# Nanobody substitutions against a Zooshikella RlpA-like protein

The target is an RlpA-like double-psi beta-barrel domain-containing protein from Zooshikella.

Target sequence: MSGIRQYLSYASLLLLMITINQSYASAWYQQTYKGQASYYHANGTGNCSFSPSPQNLNVVALNNRDYQRSNSCGAFIEVEGPKGKAIVRVVDRCPGCKPGGLDLSKQAFQQVADLRQGRVPVRWRFIPGNVTGNIQVKFTKGTGGRFLALTVLNHKYPVRSVALRNGQGQWFELQRKPYNIFVRRARFGQGPFTLRLTDIRNEVRLTPIHIKRGQHVTTEVQF

Starting nanobody, numbered sequentially along the chain: QVQLVESVGGLVQPGDSLRLSCAASGPFSSIYAMAWFRQVPGKEREFVSHIDRYGDTEYADSVEGRFTISRDSAKRTVYLQMNTLAPEDTAAYYCAAVYRPGGYMETPENYDSWGQGTLVTVSS

Structure prediction before any mutation:
């Protein structure tokens, strides 16, 4: 009797964790947002700390609430305005935007409204990215010694967490800054190093990594 | 490049307050973030605080709760209000600016422009 009850308790905890994960990802993709959209001269950079993307300027700055202190960085949204729809990548924060509000690149705004309108009502939602290739990691120039600082790019699903494992099996969780740099100060020890990337679905990817300041690398993994 | 000029520092007693300013000349609107660093002779420059163009701030653990960074865009100036000063706050204080996002804001290597520095001495 007691042994069966203990096993059922473990099964209930496992089911609860599975349900929580599904609800978290569902909350991202089932929410419809409403607000005003304006436009700005974007180049792909912004508060998300991404490099310029002159070959693809379908980008957006989110209001403070929906930016989520950089948790939305690199996510994709579908925006519907009076003229049509656009799919854009979150690269920046718009402090002057009200909740639900957006500041689109000029290029993206033209797909949803006439530029002459300047500011229009929109509806929008997060969507999984239609990315090609693998997740990329860029180490900042400040990386070195006891500092690790990096961005994660080209991910189909929003990143939830990043950790590093050293050659001795020790794990180091990185803190995400509001400007979308994942950082850790520690004595990391010796390689080989492995990054653990976790998305909002709690899907995990492990990839070998060589830590080198200023380097931009394509990993072996995608979500 | 902008030019950064710190206010004159000072000699103060433990527990005193001091306010530093950093005036930027040139294209202030091109500045993404500004920061304060400090340096004791023979040691590396240490992060103190930063403020970005969106008004977001961060502080080193050693100064959080005692120091406040702020900015006035109309005057093109960033301030560091230093309260409850202690002898360990004695250092040369440097203002810095970066024009682009994408770097770790707590490292000197992130910054493109630097002031000449100003000395703050807290008596022991």
């Amino acid at each position: 009797m007691s042994g069966i009850r203990q096993y059922l308790s473990y099964a209930s905890l496992l089911l609860l964790m599975i349900t929580i994960n599904q609800s978290y990802a569902s909350a991202w993709y089932q929410q419809t947002y409403k607000g005003q959209a304006s436009y700005y001269h974007a180049n792909g950079t912004g508060n998300c700390s991404f490099s310029p993307s002159p070959q693809n300027l379908n980008v957006v700055a989110l209001n403070n609430r929906d930016y989520q202190r950089s948790n939305s960085c690199g996510a994709f949204i579908e925006v519907e305005g009076p003229k049509g729809k656009a799919i854009v990548r979150v690269v920046d924060r718009c402090p002057g935007c009200k909740p639900g509000g957006l500041d689109l690149s000029k290029q993206a705004f033209q797909q949803v409204a006439d530029l002459r309108q300047g500011r229009v009502p929109v509806r929008w939602r997060f969507i999984p990215g239609n990315v090609t290739g693998n997740i990329q990691v860029k180490f900042t120039k400040g990386t070195g010694g006891r500092f690790l600082a990096l961005t994660v790019l080209n991910h189909k699903y929003p990143v939830r967490s990043v950790a590093l494992r050293n050659g001795q099996g020790q794990w180091f969780e990185l803190q995400r800054k509001p400007y979308n740099i994942f950082v850790r100060r520690a004595r990391f020890g010796q390689g080989p190093f492995t990054l653990r990337l976790t998305d909002i679905r709690n899907e995990v990817r492990l990839t070998p990594i060589h830590i080198k300041r200023g380097q931009h690398v394509t990993t072996e993994v995608q979500f | 490049q902008v030019q950064l000029v710190e206010s004159v520092g000072g000699l103060v007693q433990p527990g005193d307050s001091l306010r530093l300013s950093c005036a930027a000349s040139g294209p202030f609107s091109s500045i993404y973030a500004m920061a304060w660093f400090r340096q004791v002779p023979g040691k590396e420059r240490e992060f103190v605080s930063h403020i970005d163009r969106y008004g977001d701030t961060e502080y080193a653990d050693s100064v959080e709760g005692r120091f406040t960074i702020s900015r006035d865009s109309a005057k093109r100036t960033v301030y560091l209000q230093m309260n409850t000063l202690a002898p360990e706050d004695t250092a040369a204080y440097y203002c810095a600016a970066v024009y682009r996002p994408g770097g770790y804001m707590e490292t000197p290597e992130n910054y493109d422009s630097w002031g000449q520095g100003t000395l703050v001495t807290v008596s022991s």

All structures and binding changes here are computed predictions, not laboratory measurements.

## CDR3 and the neighboring loops

Trial 1 makes P101R+G102K+Y104F in CDR3 of the starting design. Binder P101 grazes target T45 and G46, G102 lies lightly against target S49, T140 and I181, and Y104 packs on target F147, A149 and V183. The variant is far inferior by the score, and the starting design remains the baseline. No reliable pose emerges. Two long cationic side chains may be hard to fit here, but the three substitutions cannot be judged separately.

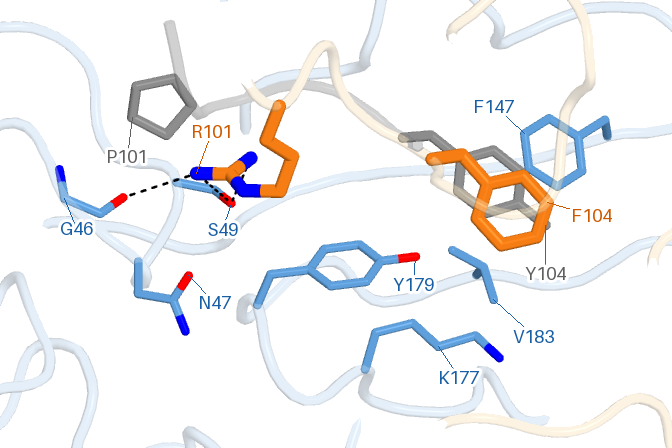
Y104F and P101R with target G46, N47, S49, F147, K177, Y179 and V183, showing old side chains in gray, new ones in orange and target residues in blue. Only one of the repeated predictions is pictured each time, with dashes for its possible hydrogen bonds; a bond that most other predictions lack is treated as absent in the text.

Trial 2 spans all three CDRs with Y32K+Y54W+G103T. Binder Y32 hydrogen-bonds to target N47, while Y54 packs on target N47, R93 and P95 and hydrogen-bonds to D92. Binder G103 skims target T140, Y179 and I181. The score rates this far inferior, and it is dropped. The prediction again settles on no trustworthy pose. Losing both tyrosine hydroxyls could matter, as could the added bulk.

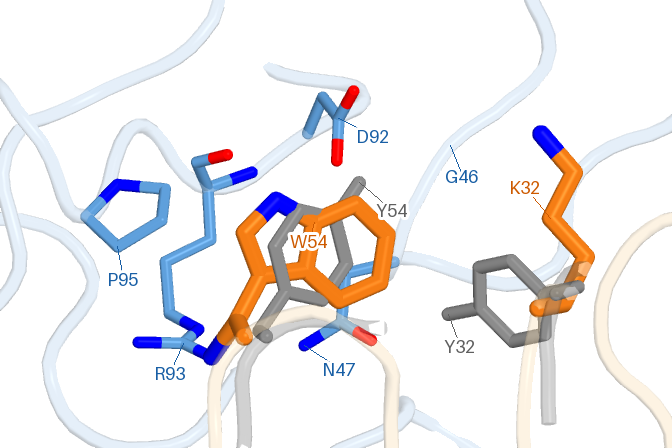
Y54W and Y32K with target G46, N47, D92, R93 and P95.

Trial 3 is M105L, at a CDR3 residue that packs on target Y179. It is superior by the score and becomes the baseline. Binder L105 keeps the packing and adds a backbone hydrogen bond to target Y179. Leucine is branched and less flexible than methionine, and may seat the loop so that its main chain can make this bond.

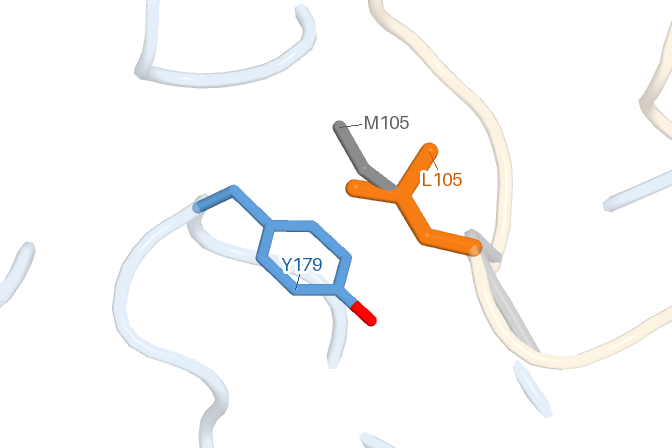
M105L with target Y179.

Trial 4 introduces N110D in CDR3, where the asparagine only brushes target K141. By the score this is superior, so the baseline now carries M105L+N110D. Binder D110 hydrogen-bonds to the backbone of target K141 and G142, and binder T107 gains packing on target F147. A carboxylate is a good acceptor for backbone NH groups, which probably helps anchor CDR3 to this target loop.

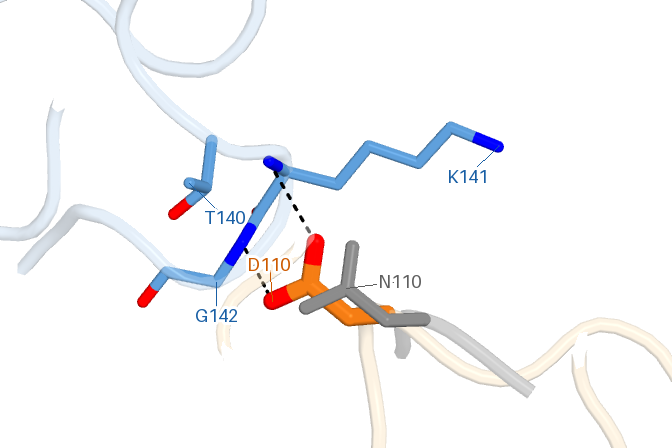
N110D with target T140, K141 and G142.

## Around target N47 and R93

Trial 5 tests Y54R in CDR2. In the baseline, this tyrosine packs on target N47, D92, R93 and P95, with hydrogen bonds to D92 and the N47 backbone. The result is far inferior by the score and is discarded. There is no dependable pose to inspect. Arginine might pair with target D92, but it gives up the ring and brings positive charge near target R93, both plausible costs.

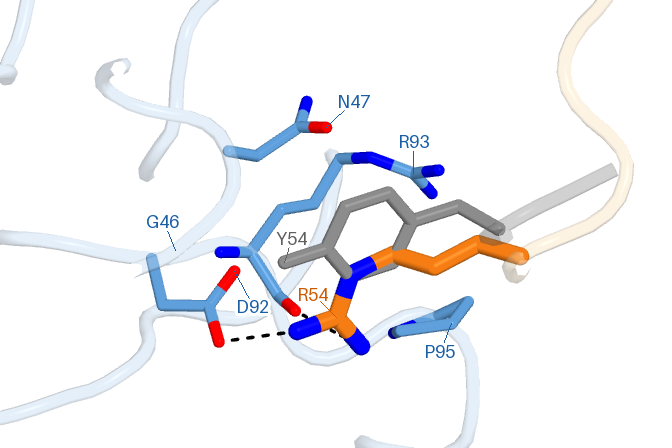
Y54R with target G46, N47, D92, R93 and P95.

Trial 6 combines P101Y+E109D+D110N in CDR3. Binder P101 lightly contacts target T45, G46 and S49, E109 grazes target K141, G142 and R213, and D110 holds the backbone of target K141 and G142. The score is about level, and the baseline stands. Binder Y101 packs on target T45 and G46, and D109 makes a backbone hydrogen bond to target K141. However, N110 loses the aspartate's bonds, binder Y32 and T107 lose their contacts with target N47 and F147, and binder R100 approaches the like-charged target K141. Gains and losses may cancel.

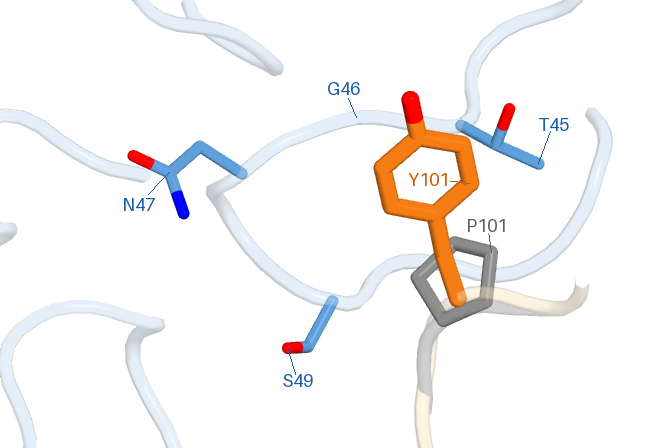
P101Y with target T45, G46, N47 and S49.

Trial 7 places Y32L in CDR1, replacing the tyrosine that hydrogen-bonds to target N47. This proves inferior by the score and is not kept. Binder L32 has no lasting contact, and binder Y54 loses its bond to the target N47 backbone. New packing of binder P101 on target F50, and of Y104 on target K177 and Y179, does not compensate. The two tyrosines appear to hold N47 together, and leucine has no polar group to contribute.

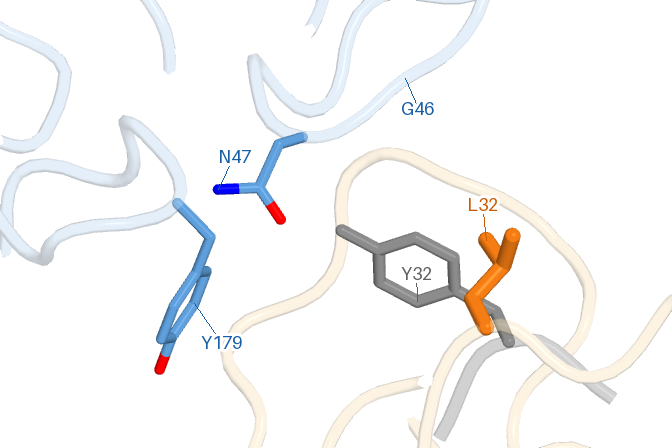
Y32L with target G46, N47 and Y179.

Trial 8 makes D56E+E58K+G103A. In CDR2, binder D56 forms a salt bridge with target R93, and E58 sits at the edge of target K177 and P178. Binder G103 skims target T140, Y179 and I181. Far inferior by the score, this variant is set aside. Binder E56 now pairs with target R69 and packs on P178, K58 bonds to the target G46 backbone and packs on Y179, and A103 meets target Y40. Binder D110 loses its bond to target K141. Such different partners suggest a shifted pose, perhaps from charge reversal near target K177 or crowding at binder position 103.

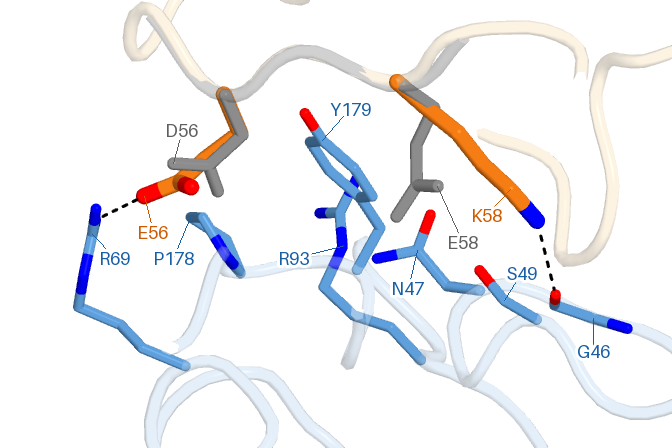
E58K and D56E, with the old binder laid onto the new pose, among target G46, N47, S49, R69, R93, P178 and Y179.

## Along CDR3 and across to CDR2

Trial 9 is Y111F, at a CDR3 position with no persistent target contact. The score is essentially unchanged, and the baseline keeps its tyrosine. Binder F111 makes no steady contact either, so the hydroxyl seems to matter little to the interface.

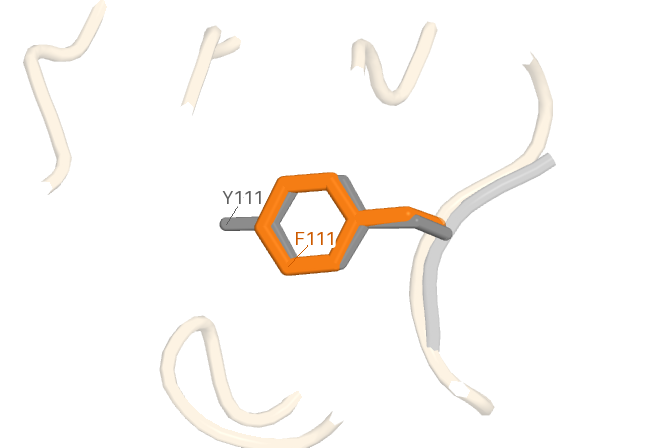
Y111F, with no target residue close enough to be drawn.

Trial 10 applies G102T to the CDR3 glycine lying lightly against target S49, T140 and I181. The variant comes out far inferior by the score and is dropped. Binder T102 grazes target S49, F50, S51 and K138. Binder P101 gains a backbone bond to target S49 and Y104 adds packing on target K177 and Y179, but Y54 loses its bond to the target N47 backbone. The loop probably needs glycine's small size or backbone freedom, and the extra contacts do not signal a better fit.

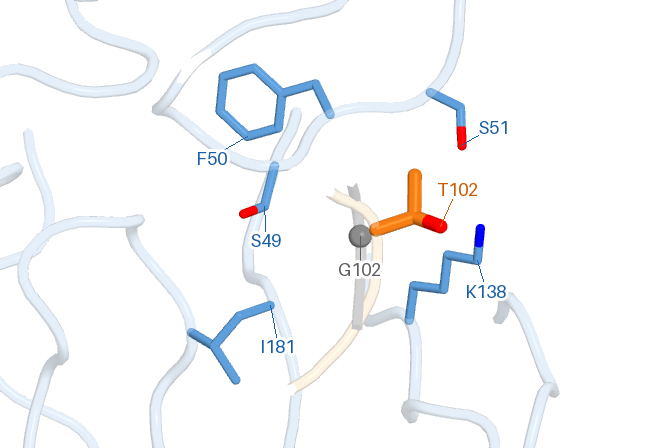
G102T with target S49, F50, S51, K138 and I181.

Trial 11, T107S, removes a methyl group from the CDR3 residue that packs on target F147. By the score the two designs are comparable, so the baseline is retained. Binder S107 merely brushes target G142, while binder E109 gains a salt bridge with target R213. Either the lost packing is minor or the new ion pair offsets it.

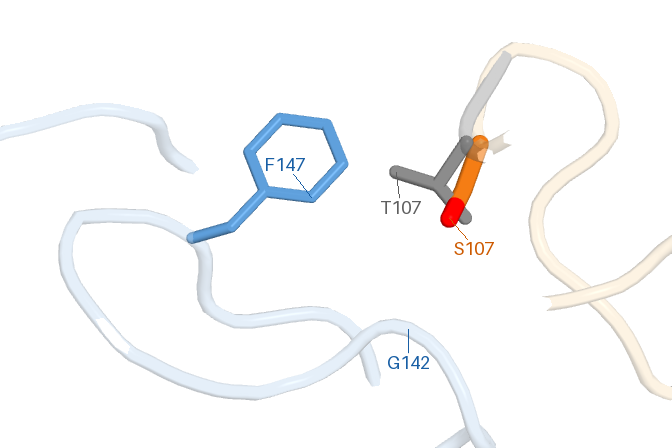
T107S with target G142 and F147.

Trial 12 joins Y54H+D56E+G103M. Binder Y54 contacts target N47, D92, R93 and P95, D56 pairs with target R93, and G103 lies loosely by target T140, Y179 and I181. The score places it far below the baseline, which stays. Binder H54 keeps only the packing on target P95. Both E56 and binder D52 pair with target R93, and M103 packs on target K141. Binder Y32 loses its bond to target N47, D110 loses its bond to target K141, and R100 nears that lysine. The lost tyrosine network is a likely cost, though the bulk of M103 may also disturb CDR3.

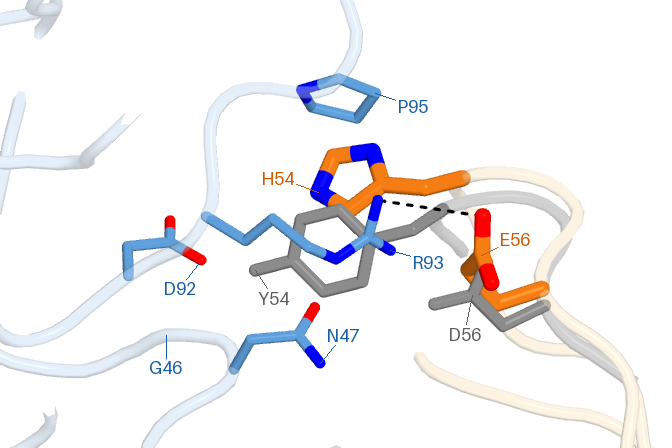
Y54H and D56E with target G46, N47, D92, R93 and P95.

Trial 13 returns to the threonine against target F147 with T107V. The score shows no real difference, and the substitution is not adopted. Binder V107, similar in shape, packs on the same ring. Together with the serine result, this suggests that the position tolerates small side chains, polar or not.

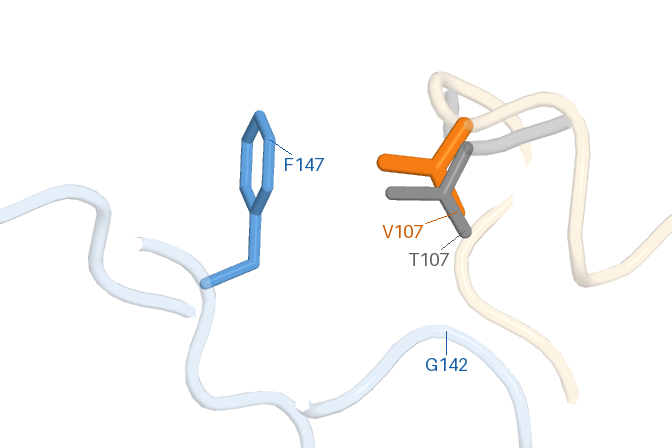
T107V with target G142 and F147.

Trial 14 makes F28I+R100E+Y111F. Binder F28 in CDR1 and Y111 in CDR3 have no stable target contact, and R100 just grazes target P52. This combination is superior by the score and becomes the baseline. None of the new side chains touches the target steadily, so their contacts do not explain the gain. Binder R100 lies near target K141 in several earlier models, and reversing its charge may relieve repulsion. Y111F alone was neutral, but neither F28I nor R100E is tested alone.

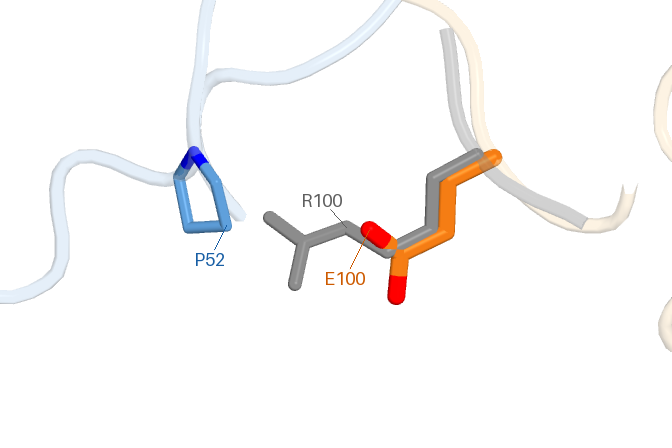
R100E with target P52.

Trial 15 tests Y104N, at the CDR3 tyrosine that packs on target F147, A149, K177 and V183. The outcome is far inferior by the score, and the baseline holds. Binder N104 keeps only the packing on target A149 and adds a hydrogen bond to Y179, while binder E58 loses its salt bridge with target K177. A small amide probably cannot cover this largely nonpolar strand surface as a ring does.

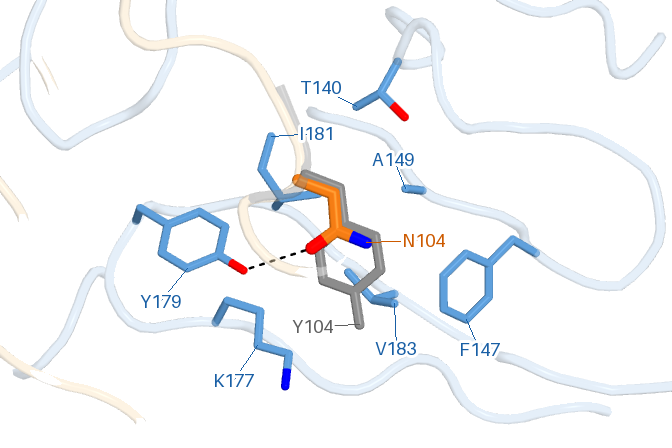
Y104N with target T140, F147, A149, K177, Y179, I181 and V183.

## The whole interface

The best design is that of trial 14, carrying F28I+R100E+M105L+N110D+Y111F. It is far superior to the start by the score, and its interface is predicted with confidence.

Final sequence: QVQLVESVGGLVQPGDSLRLSCAASGPISSIYAMAWFRQVPGKEREFVSHIDRYGDTEYADSVEGRFTISRDSAKRTVYLQMNTLAPEDTAAYYCAAVYEPGGYLETPEDFDSWGQGTLVTVSS

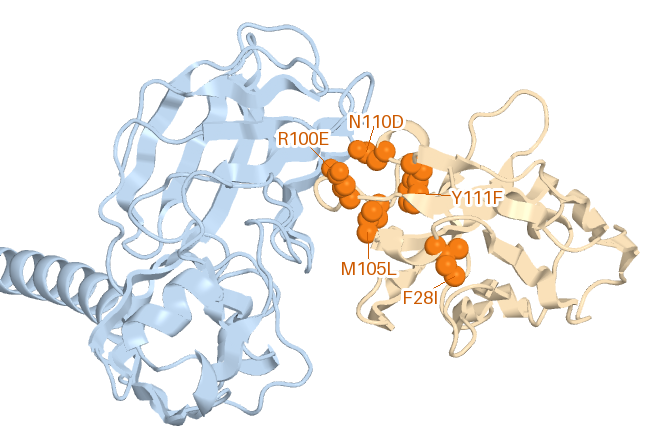
The final complex, with the target in pale blue, the binder in pale orange and side chains that differ from the start as orange spheres.

The predictions favor tyrosines at three binder positions. Y32 and Y54 hydrogen-bond to target N47, with Y54 also bonding to D92 and packing on P95, while Y104 covers target F147, A149, K177 and V183. Nearby, leucine is preferred to methionine at binder 105 against target Y179, and threonine, serine or valine serves at binder 107.

The modelled interface also favors acidic binder residues facing the target's basic ones: D56 with target R93, E58 and E106 with target K177, and D112 with target K141. Binder D110 adds hydrogen bonds to the backbone of target K141 and G142.

The predictions argue against replacing the three tyrosines or enlarging binder G102. Enlarging binder G103 and adding positive charge to the binding loops also look unfavorable, though that evidence comes mostly from combined substitutions.